User: How can a small protein grip a surface that mixes aromatic rings, exposed backbone and charged side chains? The target is a peptidase M10 metallopeptidase domain-containing protein from Streptosporangiaceae, and the design is an 86-residue minibinder.

Target: MLVGAVGVAPAFAHWNGTGQDIARIHLRPYSYNSTWQTPLNRALSNWNATASPAYFYKSSNSGSTLTVKSYSNTWYGNYQRCGGMCMYIRLNSRTINRDASNWSNYVTSIFVHELGHALNLAHNSGTSIMNSNRNRNSMTKPQSHDVADVNAYY

Starting binder: MSLKERKEELIKKQKEFIKKYEGKVKEKDAFTEELKEEFQEVMALYAEILAEDPNIPEKVKELNKKVLEVMSLIARNNPDAYEQSQ

Predicted structure:
């Protein structure tokens, strides 16, 4: 017996379809100092440690970039697709430095989130690295929901 | 609904999505709210069924890969798909 159409509310928008074609993703660090390296490297490791096909690595030949700069925009981070195997990820040092109480965690949380967009994850609610209302001072890892969504996608 | 019936509904939705959108992959304005909503409906049902039965038939997996391919191609050709943020 069909129960009828279950309405998919916006709160169930798990995947945006604008990420990368495969879950093995290279990027080139660009335009940031060494202080930022530790929390940014931790973000890559946090995804790579999940039970998912996600695998991020640095490559000096990548057309995809990770940039940290002071932007006048209000966001903390930005994911931009330039192709199925090309992305630009930007972190905004101005807003991060303004708002973080735990700077290292904030940086990691923001980058893990933008890497989630690269894995085709949309914003959502609940216990998720893709929740825009998460505590960036403490949540620094993909959550089980995020991992399940990556596994369903890839 | 039984698991079998839900799998049949998923296949129907996957095929309808592919039929509706595969011809639009090169259109400049195809990345619409309607596309996104329908994509979410297919993927949500797929994820529900996968969570209940991890041994999903290969046919269903193949259809879902086609759904994802169509969505990816539409996103590739639409500037509004390039986003962002936090």
């Amino acid at each position: 017996m069909l129960v009828g159409a279950v309405g998919v509310a916006p709160a169930f928008a798990h995947w945006n379809g604008t990420g990368q074609d495969i879950a093995r993703i290279h990027l080139r660090p660009y335009s940031y100092n060494s202080t930022w390296q530790t929390p940014l490297n931790r973000a890559l490791s946090n995804w790579n440690a999940t039970a998912s096909p996600a695998y991020f690595y640095k490559s000096s030949n990548s057309g995809s970039t990770l940039t940290v700069k002071s932007y006048s925009n209000t966001w903390y981070g930005n994911y931009q697709r330039c192709g199925g195997m090309c992305m630009y990820i930007r972190l905004n040092s101005r807003t991060i430095n303004r708002d973080a109480s735990n700077w290292s965690n904030y940086v990691t949380s923001i980058f893990v989130h933008e890497l989630g967009h690269a894995l085709n994850l949309a914003h959502n609610s609940g216990t998720s690295i893709m929740n825009s209302n998460r505590n960036r001072n403490s949540m620094t890892k993909p959550q089980s929901h995020d991992v399940a969504d990556v596994n369903a996608y890839y | 609904m039984s698991l079998k019936e839900r799998k049949e509904e998923l296949i129907k939705k996957q095929k309808e999505f592919i039929k509706k959108y595969e011809g639009k992959v090169k259109e400049k304005d195809a990345f619409t709210e309607e596309l996104k909503e329908e994509f979410q409906e297919v993927m949500a049902l797929y994820a529900e069924i996968l969570a209940e039965d991890p041994n999903i038939p290969e046919k269903v997996k193949e259809l879902n890969k086609k759904v994802l391919e169509v969505m990816s191609l539409i996103a590739r050709n639409n500037p509004d798909a390039y986003e962002q943020s936090q």

Reply: It has to cover nonpolar surface while giving buried polar groups partners to replace the water they lose. All structures and binding outcomes here are computed rather than measured.

User: Each round mutates the parent, the best binder so far. Is the p.Asn64Lys variant predicted to bind more strongly?

Reply: Yes, far more strongly, and it becomes the parent. In binder helix 3, Asn64 has no stable partner, whereas lysine hydrogen-bonds to the backbone of target Ala152 and Tyr153 and rests against Tyr153. Its reach and positive charge probably suit this end of a target helix.

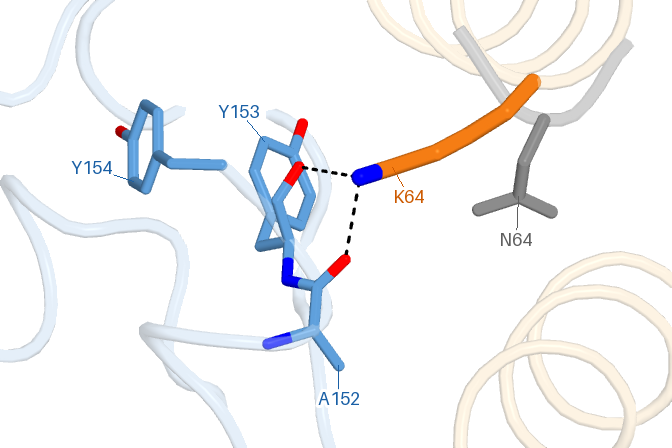
p.Asn64Lys, with the old side chain gray, the new one orange, and target Ala152, Tyr153 and Tyr154 blue. Throughout, dashed lines are the polar contacts of just the one model drawn; only those that persist from model to model count as bonds in the text.

User: Should I expect p.Lys64Val to leave binding intact, or change it?

Reply: Expect a large change for the worse, so lysine stays. Valine cannot supply lysine's side-chain hydrogen bonds, a plausible cause, though the variant cannot be placed reliably on the target.

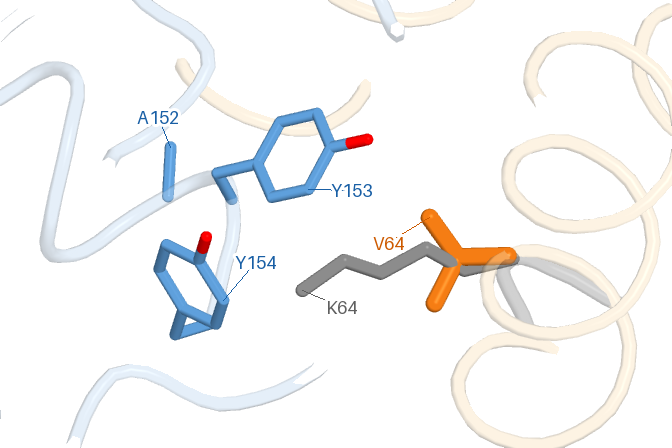
p.Lys64Val laid onto the parent's pose, beside target Ala152, Tyr153 and Tyr154.

User: Does p.Phe31Pro bind more tightly than the parent in the predictions?

Reply: No; predicted binding is far weaker, and the mutation is dropped. Phe31, in a binder loop, only grazes target Asn16, and proline makes no lasting contact. Binder Met43 and Lys64 also lose their packing against target Tyr153, suggesting that proline's constrained backbone has effects beyond the loop.

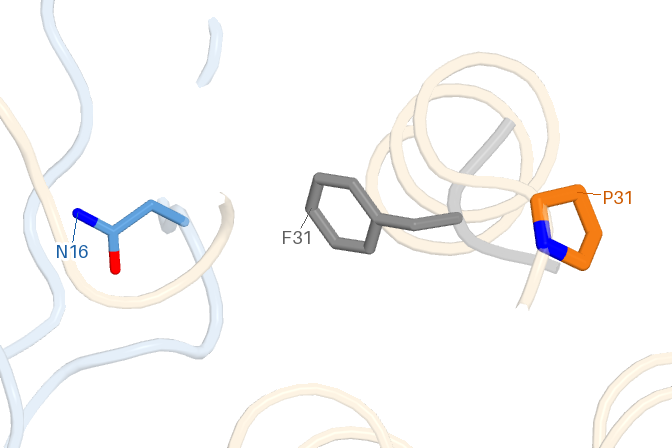
p.Phe31Pro beside target Asn16.

User: Hypothetically, would p.Phe31Tyr make binding worse or better?

Reply: Better, by prediction, and it is carried forward. Tyrosine hydrogen-bonds to the backbone of target Asn16 and leans on Thr18. The added hydroxyl may anchor the loop, although the pose also shifts.

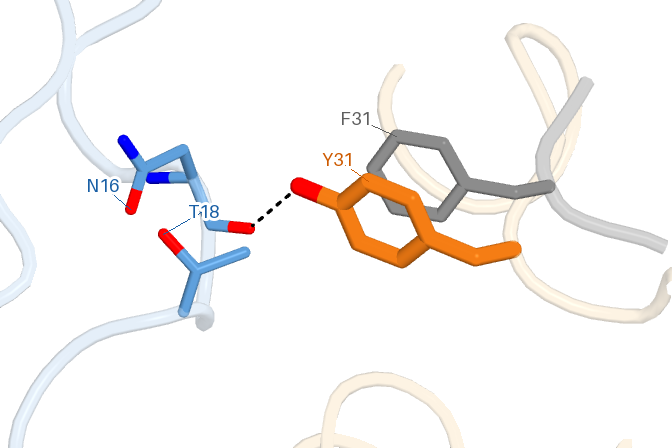
p.Phe31Tyr beside target Asn16 and Thr18.

User: Is p.Tyr82Phe with p.Glu83Asp predicted to bind more strongly?

Reply: No, it appears comparable, so the parent stands. In the binder's tail, either ring at 82 lies against target Trp75 and Asn78, and either acid at 83 forms salt bridges with target Arg134 and Arg136. Both swaps seem to preserve the relevant chemistry.

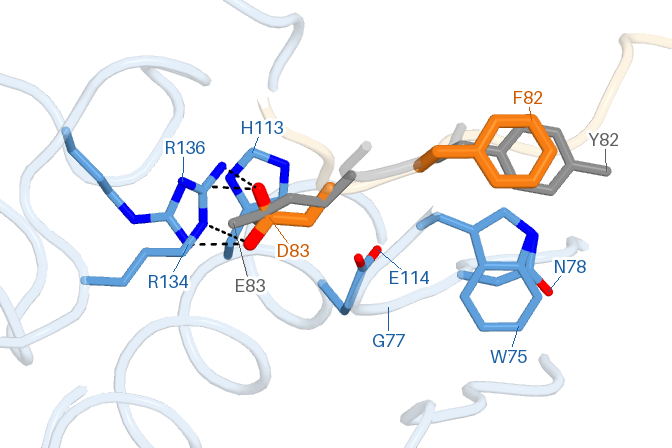
p.Tyr82Phe and p.Glu83Asp among target Trp75, Asn78, His113, Arg134 and Arg136.

User: Should I expect p.Leu50His with p.Glu83Lys to change binding?

Reply: Yes, expect it to be much worse; neither is kept. In binder helix 2, histidine loses leucine's contact with target Ala152. The pose shifts, and Lys83 gives up glutamate's salt bridges and backbone pairing to rest on target Gln80. Lost packing or charge reversal could each be responsible.

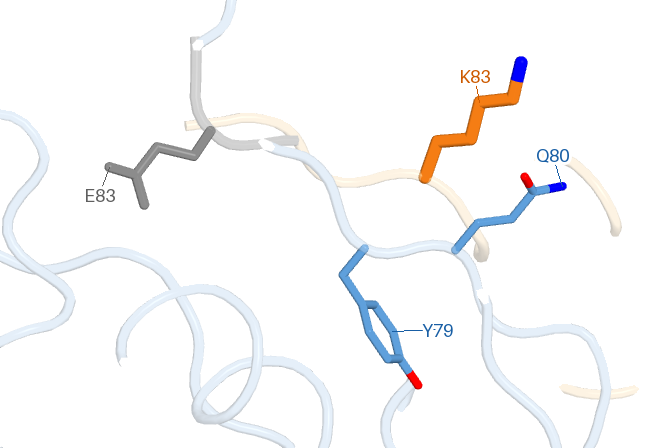
p.Glu83Lys beside target Tyr79 and Gln80, with the old binder laid onto the new pose.

User: Is p.Leu68Phe modelled to bind more tightly than the parent?

Reply: No; modelled binding is far weaker, and leucine remains in helix 3. Both side chains touch target Tyr153, but with phenylalanine, binder Phe39 and Met43 lose that residue. The larger ring probably crowds a shared patch.

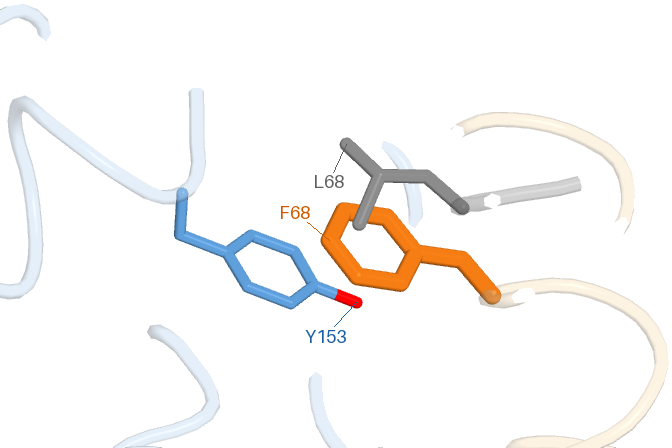
p.Leu68Phe beside target Tyr153.

User: Would p.Met71Leu with p.Asp80Tyr make binding worse or better?

Reply: Worse in the prediction, so both are dropped. Position 71, in helix 3, still meets target Gly17, while loop position 80 loses a faint touch on target Tyr79. Helix 2 also loses packing, but neither mutation can be blamed alone.

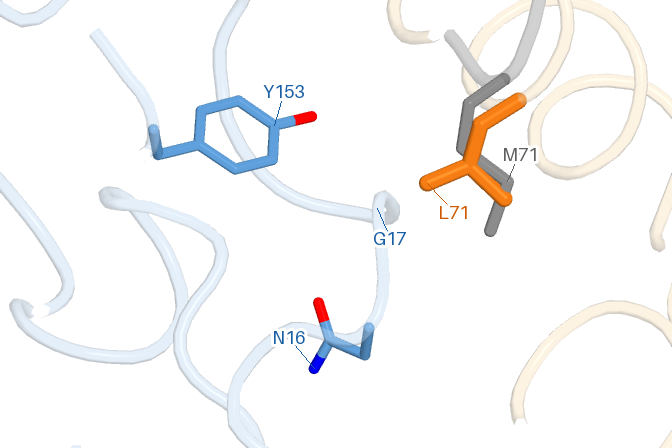
p.Met71Leu beside target Asn16, Gly17 and Tyr153.

User: Is the p.Met43Gln variant predicted to bind more strongly?

Reply: No, it appears to bind far more weakly, and methionine stays. From helix 2, Met43 lies against target Trp15 and Tyr153. A polar amide presumably suits those rings poorly, though the variant has no dependable pose to confirm this.

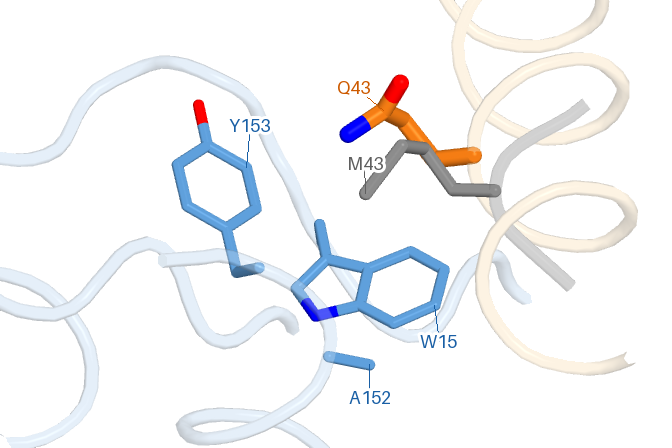
p.Met43Gln beside target Trp15, Ala152 and Tyr153.

User: Should I expect p.Gln40Asn to leave binding intact, or change it?

Reply: Expect a change for the better, giving a new parent. This helix 2 amide keeps its hydrogen bonds to the backbone of target His14 and Trp15, while its packing moves from Trp15 to Ala13. The shorter side chain may sacrifice less flexibility to make the same bonds.

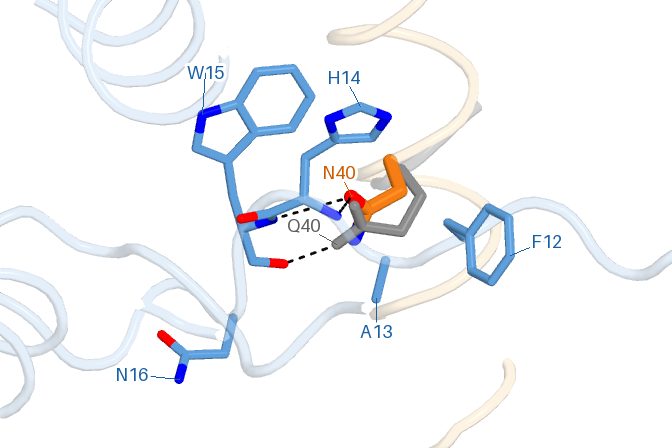
p.Gln40Asn beside target Ala13, His14 and Trp15.

User: Does p.Lys64Tyr give tighter predicted binding than the parent?

Reply: No; it is predicted to be far weaker, and lysine is retained. Tyrosine makes the same kinds of contact with target Ala152 and Tyr153, so contacts alone don't explain the loss. Charge may matter, since asparagine, valine and tyrosine all lack it.

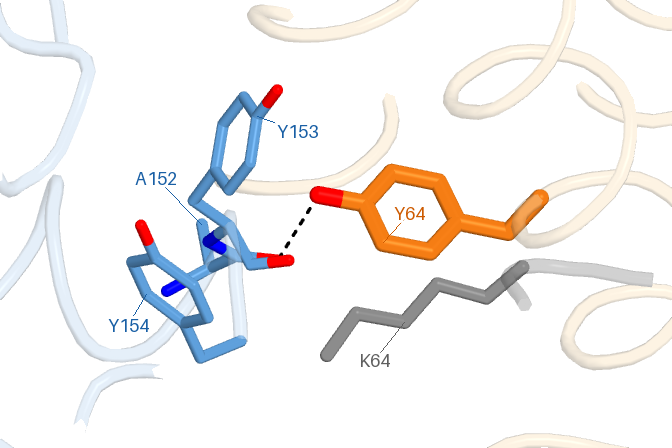
p.Lys64Tyr beside target Ala152, Tyr153 and Tyr154.

User: Hypothetically, would p.Leu50Ile make binding worse or better?

Reply: Neither, as modelled, so leucine stays. Both isomers rest on target Ala152, which seems indifferent to where the side chain branches.

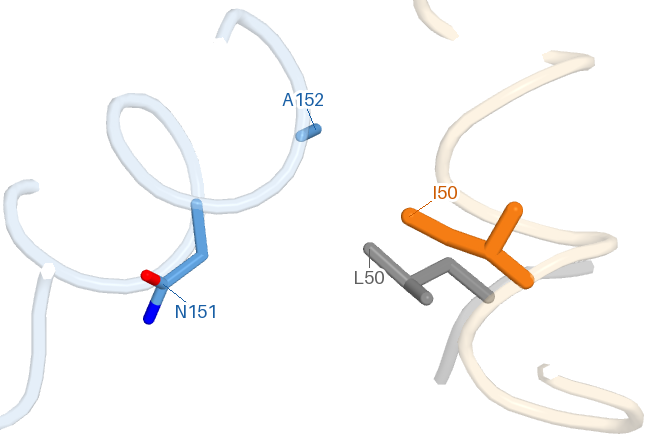
p.Leu50Ile beside target Asn151 and Ala152.

User: On the current parent, is p.Leu68Phe predicted to bind more strongly?

Reply: No, it again appears far weaker and is dropped. The ring meets target Tyr153 as leucine does, but binder Met43 and Lys64 stop packing there, and Leu50 leaves target Ala152. This supports the crowding interpretation.

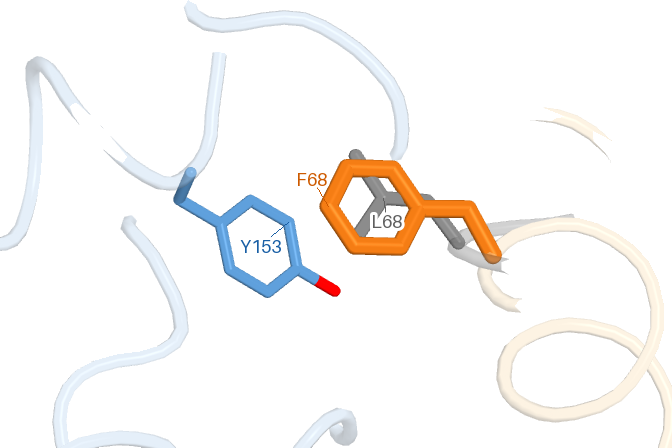
p.Leu68Phe next to target Tyr153.

User: Should I expect p.Glu83Tyr to leave binding intact, or change it?

Reply: Expect it to stay intact; the parent is unchanged. Glu83 in this parent hydrogen-bonds to target Asn16 and pairs with the backbone of Tyr79. Tyrosine instead bonds to target Trp75 and Asn78 in a shifted pose, while binder Gln86 gains contacts. The tail apparently compensates by rearranging, so an acid at 83 seems dispensable.

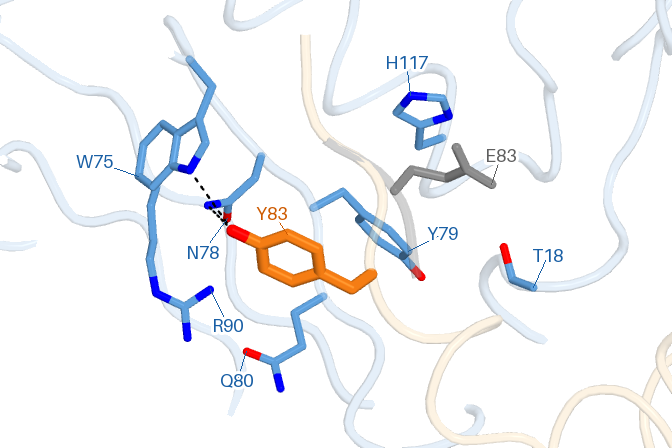
p.Glu83Tyr among target Trp75, Asn78, Tyr79 and Gln80.

User: Does p.Ala47Arg with p.Tyr82Asn bind more tightly in the predictions?

Reply: Yes, predicted binding is tighter, and both are carried forward. In helix 2, Ala47 only brushes target Trp15 and Ala152. Arginine lies against both and Ala148, hydrogen-bonds to target His145 and forms a salt bridge with Asp149. Binder position 82 trades packing on target Gln80 for packing and backbone pairing with Arg81. The pose shifts too, and either mutation could supply the gain.

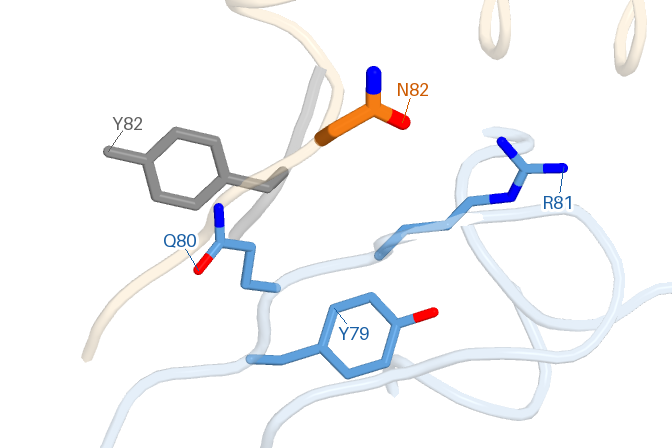
p.Tyr82Asn beside target Tyr79, Gln80 and Arg81.

User: Would p.Tyr31Ser make binding worse or better?

Reply: Worse, by prediction, so tyrosine stays. Serine loses the hydrogen bond to the backbone of target Asn16. A hydroxyl apparently needs the ring's reach to be useful here.

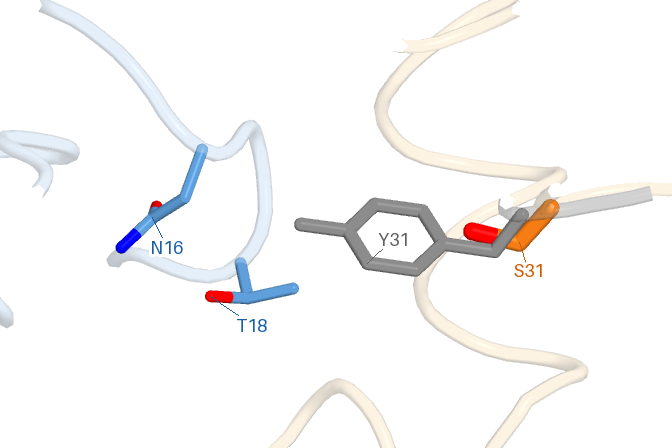
p.Tyr31Ser beside target Asn16 and Thr18.

User: Is the p.Gln84Asn variant predicted to bind more strongly?

Reply: No, it appears comparable, and glutamine remains. In the tail strand, Gln84 hydrogen-bonds to target Asn16 and Thr18 and pairs with Tyr79. Asparagine instead engages target Trp75, Asn78 and His123, perhaps offsetting the losses.

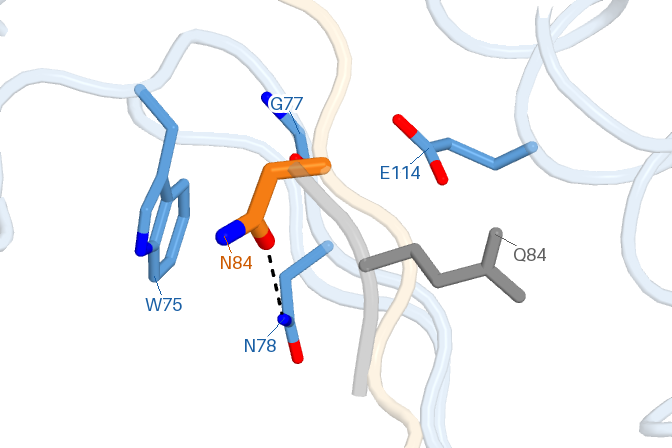
p.Gln84Asn beside target Trp75, Gly77, Asn78 and Glu114, with the old binder laid onto the new pose.

User: Should I expect p.Ala81Thr to change binding?

Reply: No, expect it to stay intact, and alanine is kept. Either loop residue only skims target Thr18, probably too lightly to matter.

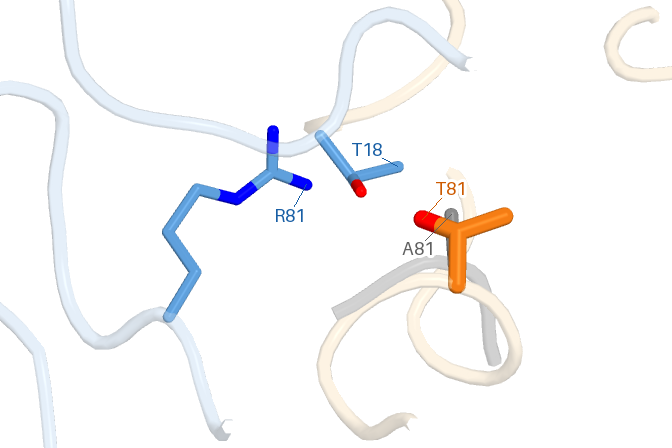
p.Ala81Thr beside target Thr18 and Arg81.

User: Which design is best overall?

Reply: The one combining p.Phe31Tyr, p.Gln40Asn, p.Ala47Arg, p.Asn64Lys and p.Tyr82Asn. It is predicted to bind far better than the start, with a confidently modelled interface.

Final binder: MSLKERKEELIKKQKEFIKKYEGKVKEKDAYTEELKEEFNEVMALYREILAEDPNIPEKVKELKKKVLEVMSLIARNNPDANEQSQ

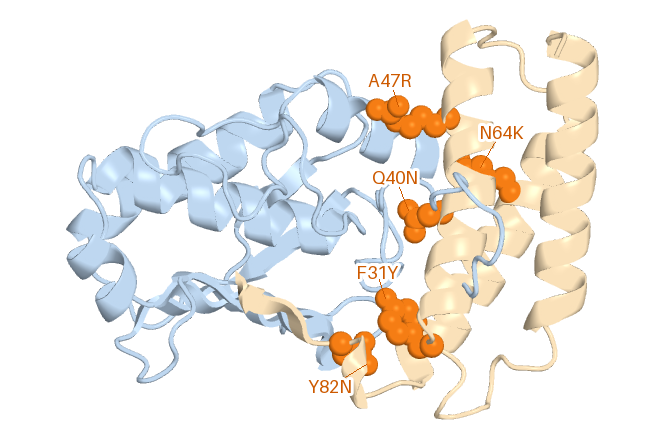
The final complex, with the target pale blue, the binder pale orange and side chains that differ from the start as orange spheres.

User: What does this target want from a binder?

Reply: The predictions favor closely fitted nonpolar packing around target Trp15, Ala152 and Tyr153, supplied by binder Phe39, Met43, Tyr46, Leu68 and leucine or isoleucine at 50. Around that patch, they favor binder side chains that bond to target backbone: lysine at 64, asparagine at 40 and tyrosine at 31. Binder Arg47, reaching target Asp149, and Asn82 are supported only as a pair. The binder's tail runs along the target strand from Tyr76 to Arg81 and tolerates several substitutions.

In the binder, the predictions argue against phenylalanine at 68, a polar amide at 43, uncharged replacements at 64, and proline or serine at 31. Histidine at 50 with lysine at 83, and leucine at 71 with tyrosine at 80, are disfavored as combinations, with their separate effects unknown.